Client: Here is the target, an AbiEi family antitoxin domain protein (type IV toxin-antitoxin system) from Gammaproteobacteria: MNDKIASLVDRGVLLPLKKGVYVLGSPWRQQPLCLPLIANNLYGPSCVSLEYALAWHGVIPEGVFTVTSVTSRRAKAYETSLGYYTYQHIPESLVLVGARMESVTEGKGHYLMAGPTKALCDKLLLTRNLRLASLTAMETFLEDDLRVDRAMLKNPEPEVVTQYLSAGHKVPLFRLLGQVLEQWS

And the starting 68-residue minibinder: MDPLEKFIEAAIEVARNSEPTEEDFEKLEKLFEKVDVPIKIILQNSGGRGVIEFSKKDGKARFKILYQ

The two are predicted to dock like this:
């Protein structure tokens, strides 16, 4: 770190996000940053998904403080003064499937956030050793293990599930997911 | 005063301004041109207008509204 930059960091004027990248620290920065936007720009190509996106849509009841993303690059994590940012690998063809462009307040900026269906698909894709053999087993997993509120999924995105299924990974799970989401809608 | 510190002082003033003008940002850009270290700074002003990335690499300054 350059000595001039190190002095500003020591005084709290600059906050490091990663090597070479800074924001103004509080109290000099008077508005909170949009954390999903930071996540998109900290390590890309990426899309905010998983638990953070599920919580953002109200699909699960937990507050999620780690900004969780998926990427076609190797997995990565950053511990910053703005919190933890994690990036999990998924196939490149799936990174943008079911992604939405969300606006920052005042409509000038956008960031990539998974819709609810993508966030679930990515969670299933990345859950190790998951074997579910029936619709009831999938419903139990979603509601009991993931704590999904089915009322928040009344508008499913079946084309998203179809694209994950067509990618050829965990095909039986995505068939079950598609059937459950259709049943819940 | 060191060019980076001059830029940072001006950036703090703009960050506090709820209605910065185009002239305010042009002044920041001119100050940032003089910064002599490689650095990237993400700045958001108090008016909530977008996020601006100021980037200096290989002696060249870039100014970019982040795709948000």

Where do they meet?

Consultant: Binder residues 40 to 44 form a strand alongside target Gly20 to Leu24. The binder's first helix covers target Leu8 and Trp28, and its tail reaches target Asn41 and Val104. All structures and outcomes here are computed, with no experiment behind them.

Client: Take leucine in place of Ile41, which grazes target Tyr22, and phenylalanine in place of Ile42, whose backbone bonds to it. How does binding compare with the start?

Consultant: It is predicted to be better, making this the current lead. Leu41 packs against target Tyr22 and Val23. Phe42 keeps the backbone bond and adds target Leu17, Val21, Val23 and Asn41. Together they probably cover this greasy patch more fully.

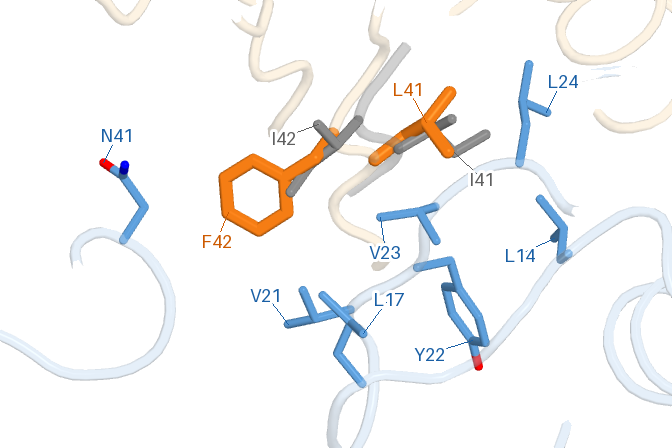
Leucine at 41 and phenylalanine at 42 near target Leu17, Tyr22 and Val23, with old side chains gray, new ones orange and target residues blue. In every panel, a dashed line is a polar contact in that particular model; a bond that most other predictions lack is treated as absent in the text.

Client: Ser46 bonds through its backbone to target Gln31; Ile52 has no lasting contact. Do alanine in place of Ser46 and valine in place of Ile52 strengthen the hold?

Consultant: Yes, in the model, and both carry forward. Their contacts are unchanged, leaving the gain unexplained.

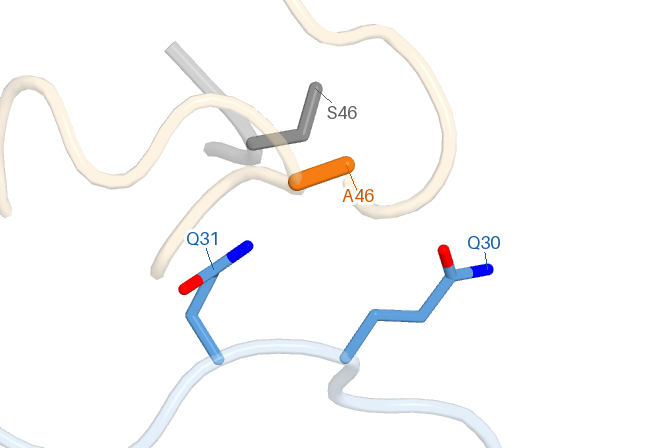
Alanine at 46 beside target Gln30 and Gln31.

Client: Try arginine in place of Ile12, asparagine in place of Phe42 and threonine in place of Val51. The originals touch target Leu24 and Trp28, the Val21 patch, and Leu37, respectively. Is that worse than the current lead?

Consultant: Yes, far worse by prediction. The binder shifts, Arg12 loses target Leu24, and Asn42 keeps only its backbone bond. Thr51 hydrogen-bonds to target Asn41, but that probably cannot repay the lost hydrophobic packing.

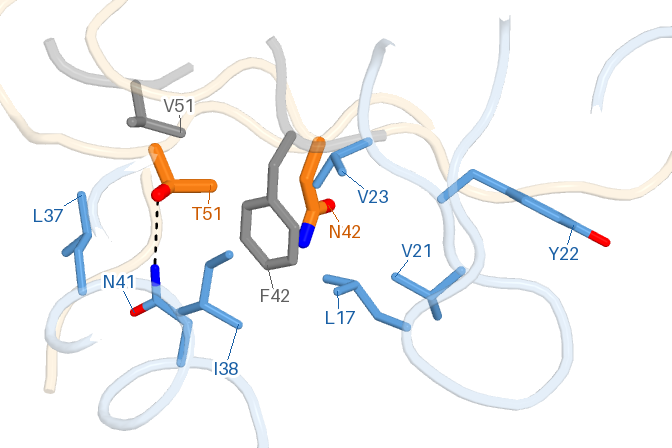
Asparagine at 42 and threonine at 51 near target Val21, Leu37 and Asn41.

Client: How about arginine in place of Lys6, aspartate in place of Val37 and methionine in place of Val51? Lys6 makes no regular contact, Val37 touches target Asn2 and Ile5, and Val51 touches target Leu37.

Consultant: Computed binding improves, so this becomes the current lead. Asp37 adds a hydrogen bond to target Asn2, and the longer Met51 reaches target Ile38. Either could help.

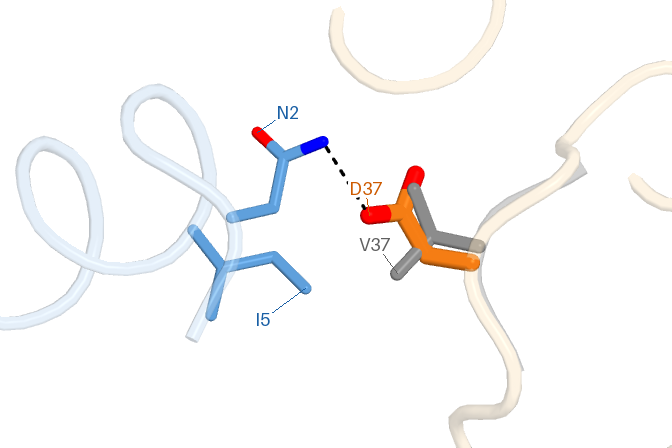
Aspartate at 37 beside target Asn2 and Ile5.

Client: Ile39, Ala46 and Leu66 meet target Tyr22, Gln31 and Asn41, respectively. Do threonine in place of Ile39, isoleucine in place of Ala46 and histidine in place of Leu66 tighten binding?

Consultant: No, it is predicted to weaken sharply. All three lose most or all of their contact, the binder moves, and Lys40 loses its backbone bond to target Tyr22. Disturbed strand pairing is a plausible cause.

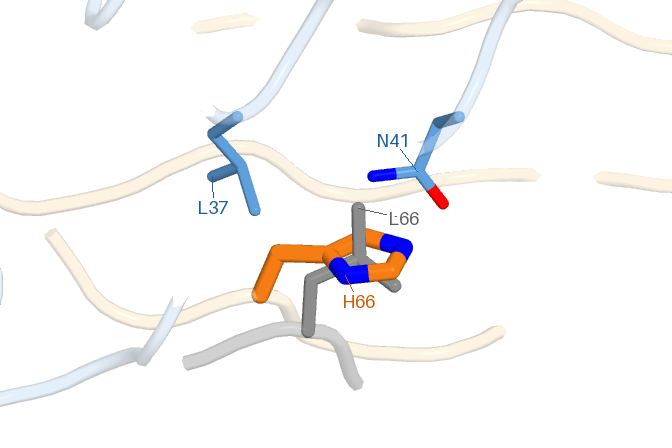
Histidine at 66 near target Leu37 and Asn41.

Client: Is tryptophan in place of Gln44, which bonds to target Pro32's backbone, with threonine in place of Ala46, by target Gln31, a step down?

Consultant: Yes, the model rates it worse. Trp44 keeps that bond and spreads onto target Leu33, Leu37 and Val104, while Thr46 trades its bond for packing. Binder Tyr67 loses target Leu37 and Val104, so the new ring may simply displace it.

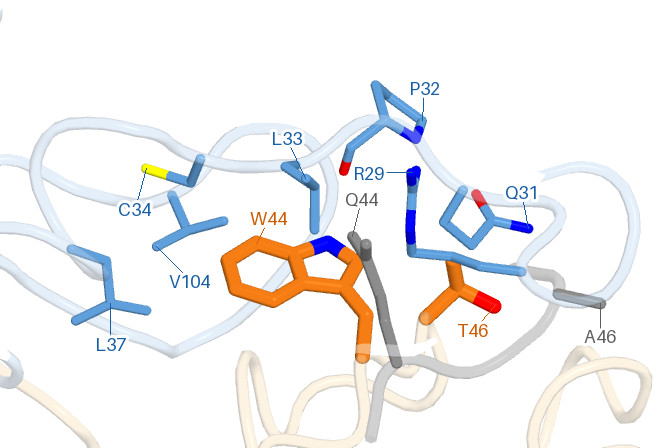
Tryptophan at 44 and threonine at 46 near target Gln31, Pro32 and Leu37.

Client: How do alanine in place of Pro3, tyrosine in place of Ser18 and aspartate in place of Pro38 compare? Only Pro38 touches the target, lightly, at Gly20.

Consultant: Predicted binding is far worse. No reliable complex emerges, so there are no contacts to interpret.

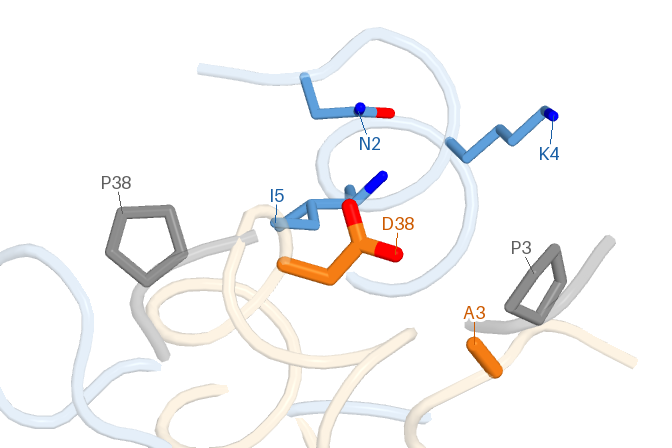
Aspartate at 38 and alanine at 3, overlaid on the earlier pose near target Asn2, Lys4 and Ile5.

Client: Does aspartate in place of Pro38 strengthen binding alongside serine in place of Asn17 and lysine in place of Arg49? Asn17 lacks stable contacts; Arg49 brushes target Thr105.

Consultant: No, it is expected to be much weaker, again without a trustworthy placement. Suspicion falls on the shared substitution: proline may shape the loop entering the binder's pairing strand.

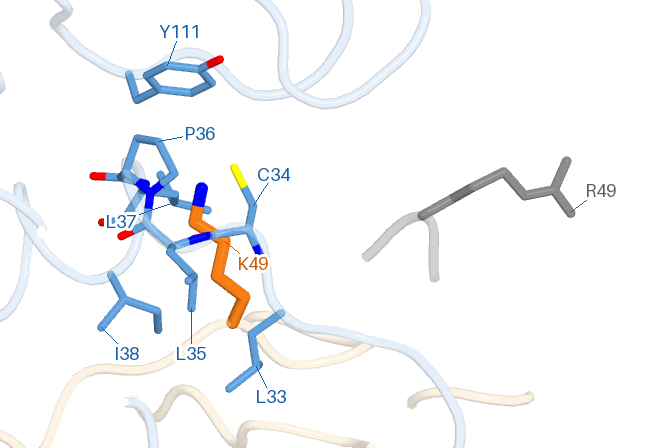
Lysine at 49, overlaid on the earlier pose near target Leu33 to Ile38.

Client: Is it worse with tyrosine in place of Phe42, on the target's Val21 patch, and proline in place of Ala46, bonded to target Gln31?

Consultant: Yes, as modelled. Tyr42 loses target Leu17 and Val23, perhaps because its hydroxyl suits that nonpolar surface poorly. Pro46, which has no backbone NH, loses the bond.

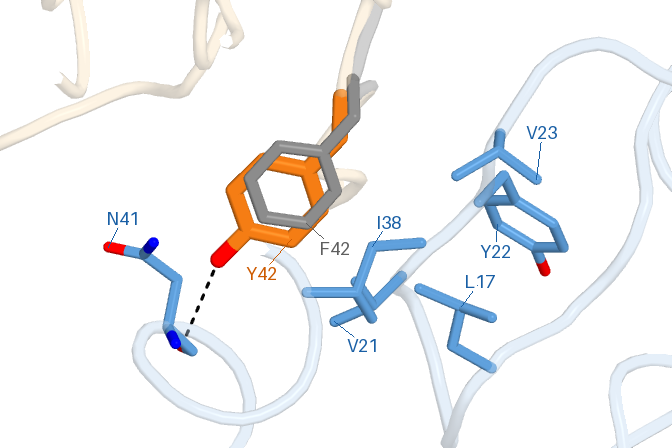
Tyrosine at 42 among target Leu17, Val21, Val23 and Asn41.

Client: What about glutamate in place of Leu31, lysine in place of Arg49 and threonine in place of Gly50? Their only contact is Arg49 skimming target Thr105.

Consultant: This variant is predicted to bind better and becomes the current lead. None gains a contact, so the effect is probably indirect. Binder Glu5 forms a salt bridge with target Arg11, Tyr67 reaches target Thr105, and Gln68 pairs its backbone with target Lys108, though Ala46 loses its bond.

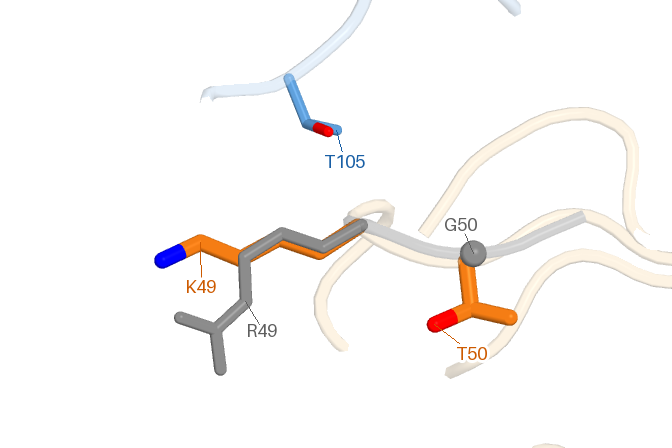
Lysine at 49 and threonine at 50 near target Thr105.

Client: Asp2 rests on target Lys4, Leu43 on target Leu24, and Ala46 grazes target Gln30 and Gln31. Do alanine in place of Asp2, phenylalanine in place of Leu43 and serine in place of Ala46 strengthen the grip?

Consultant: No, the computed grip weakens. Ser46 packs against target Gln30, but Phe43 hardly meets target Leu24, binder Ile12 loses it, and the salt bridge goes. The ring may fit poorly there.

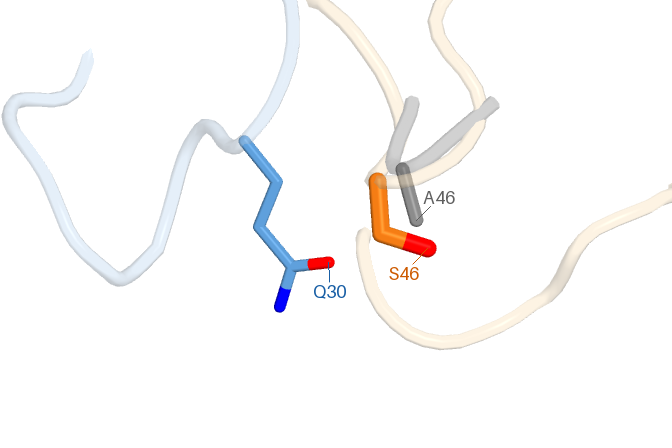
Serine at 46 beside target Gln30.

Client: Are isoleucine in place of Asp37, tyrosine in place of Ala46 and tyrosine in place of Leu66 worse? The originals meet target Ile5, Gln31, and Leu37 with Asn41, respectively.

Consultant: Yes, far worse in the prediction. Ile37 retains its contact, but neither tyrosine packs well, and binder Gln44 loses its bond to target Pro32. The rings may be too bulky.

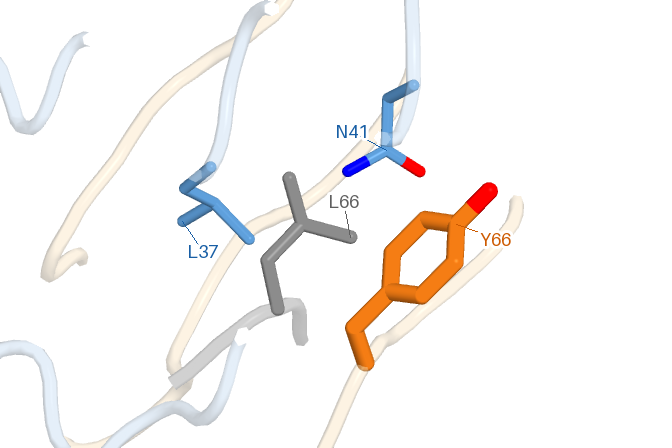
Tyrosine at 66 near target Leu37 and Asn41.

Client: How do tyrosine in place of Ile39, leucine in place of Lys40 and tryptophan in place of Gln68 fare? Ile39 touches target Tyr22, Lys40 pairs with target Gly20 and Tyr22, and Gln68 with target Lys108.

Consultant: Modelled binding is much worse. Leu40 and Trp68 retain backbone bonds, while Tyr39 leaves target Tyr22 for Lys19 to Val21. Binder Met51's packing and Glu5's salt bridge disappear, perhaps outweighing the new contacts.

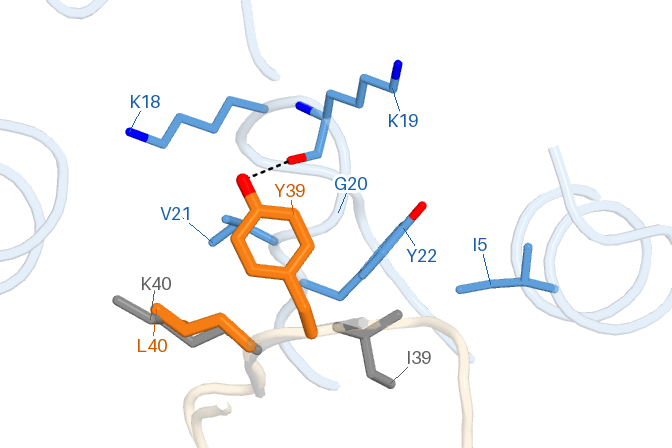
Tyrosine at 39 and leucine at 40 near target Lys19 to Tyr22.

Client: Does binding strengthen with proline in place of Glu5, target Arg11's partner, and phenylalanine in place of Pro38, beside target Gly20?

Consultant: No, it is predicted to fall steeply, with no dependable complex. Proline removes the charge and may distort the helix, and the loop again loses Pro38.

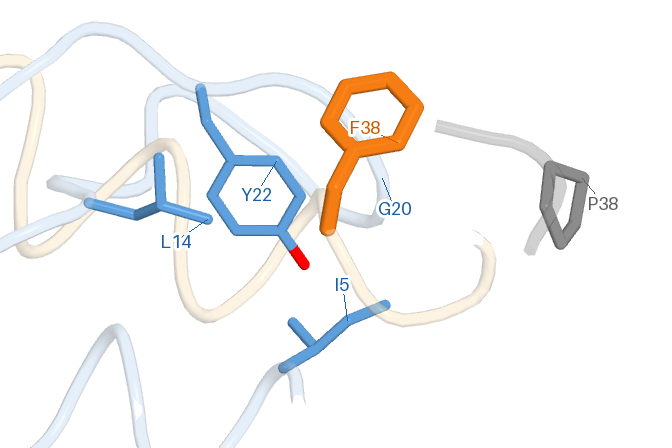
Phenylalanine at 38, overlaid on the earlier pose near target Ile5, Gly20 and Tyr22.

Client: Is the variant with phenylalanine in place of Lys40, tyrosine in place of Leu66 and histidine in place of Gln68 worse? The originals meet target Gly20 to Tyr22, Leu37 with Asn41, and Lys108, respectively.

Consultant: Yes, far worse, as computed. Phe40 preserves the pairing, but Tyr66 trades target Asn41 for Gly109, and His68 loses the backbone bond. A less secure tail may contribute.

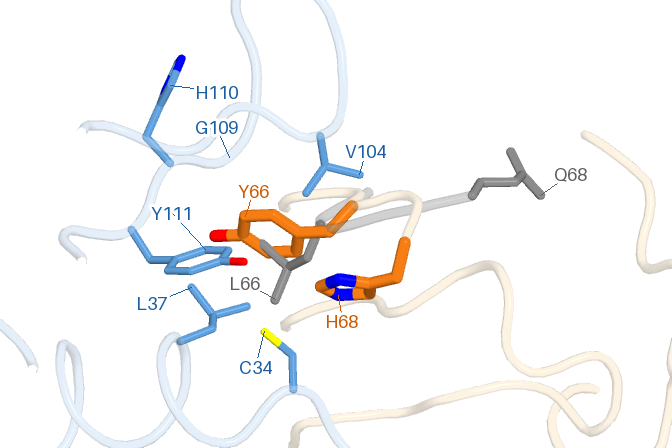
Tyrosine at 66 and histidine at 68 near target Leu37, Val104 and Gly109, with the old binder overlaid on the new pose.

Client: How do glutamate in place of Asp2, leucine in place of Ile12 and aspartate in place of Leu41 compare? The originals touch target Lys4, Leu24 with Trp28, and Tyr22 with Val23, respectively.

Consultant: Predicted binding is far worse, with no credible placement. Two substitutions are conservative, so the likeliest cause is Asp41's charge against a hydrophobic surface.

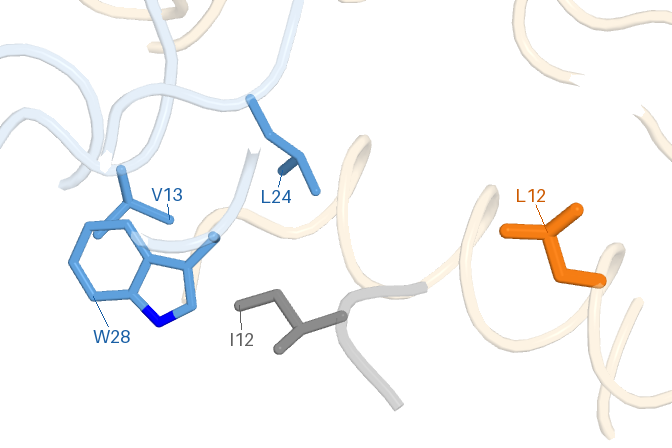
Leucine at 12, overlaid on the earlier pose near target Val13, Leu24 and Trp28.

Client: Which design comes out best?

Consultant: The lead that gained Glu31, Lys49 and Thr50. It has a confidently modelled interface and far better predicted binding than the start: MDPLERFIEAAIEVARNSEPTEEDFEKLEKEFEKVDDPIKLFLQNAGGKTMVEFSKKDGKARFKILYQ

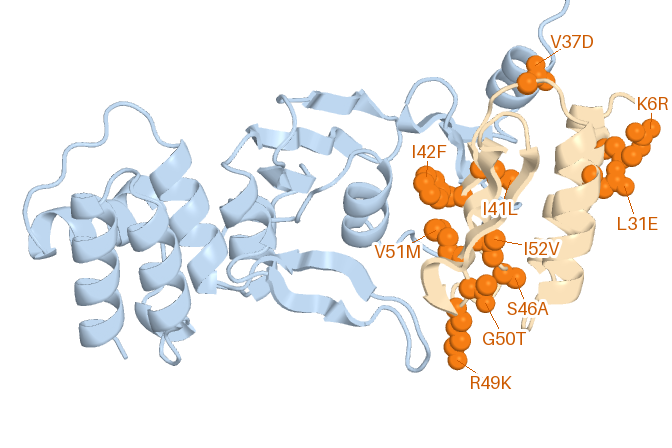
The final complex, target pale blue and binder pale orange, with changed side chains as orange spheres.

Client: So what does this target want?

Consultant: Substitutions came in groups, so individual roles are inferred. The predictions favor backbone pairing from binder positions 40 and 42 to target Gly20 and Tyr22, surrounded by hydrophobic side chains: Ile39, Leu41, Phe42, Leu43 and Ile12, with Met51 on target Ile38. They also favor Glu5 opposite target Arg11, Gln44 by target Pro32, and a tail of Leu66, Tyr67 and Gln68. They favor keeping Pro38 and a small alanine at 46, and avoiding polar residues at 12, 41 and 42 or extra rings at 39, 43, 44 and 66.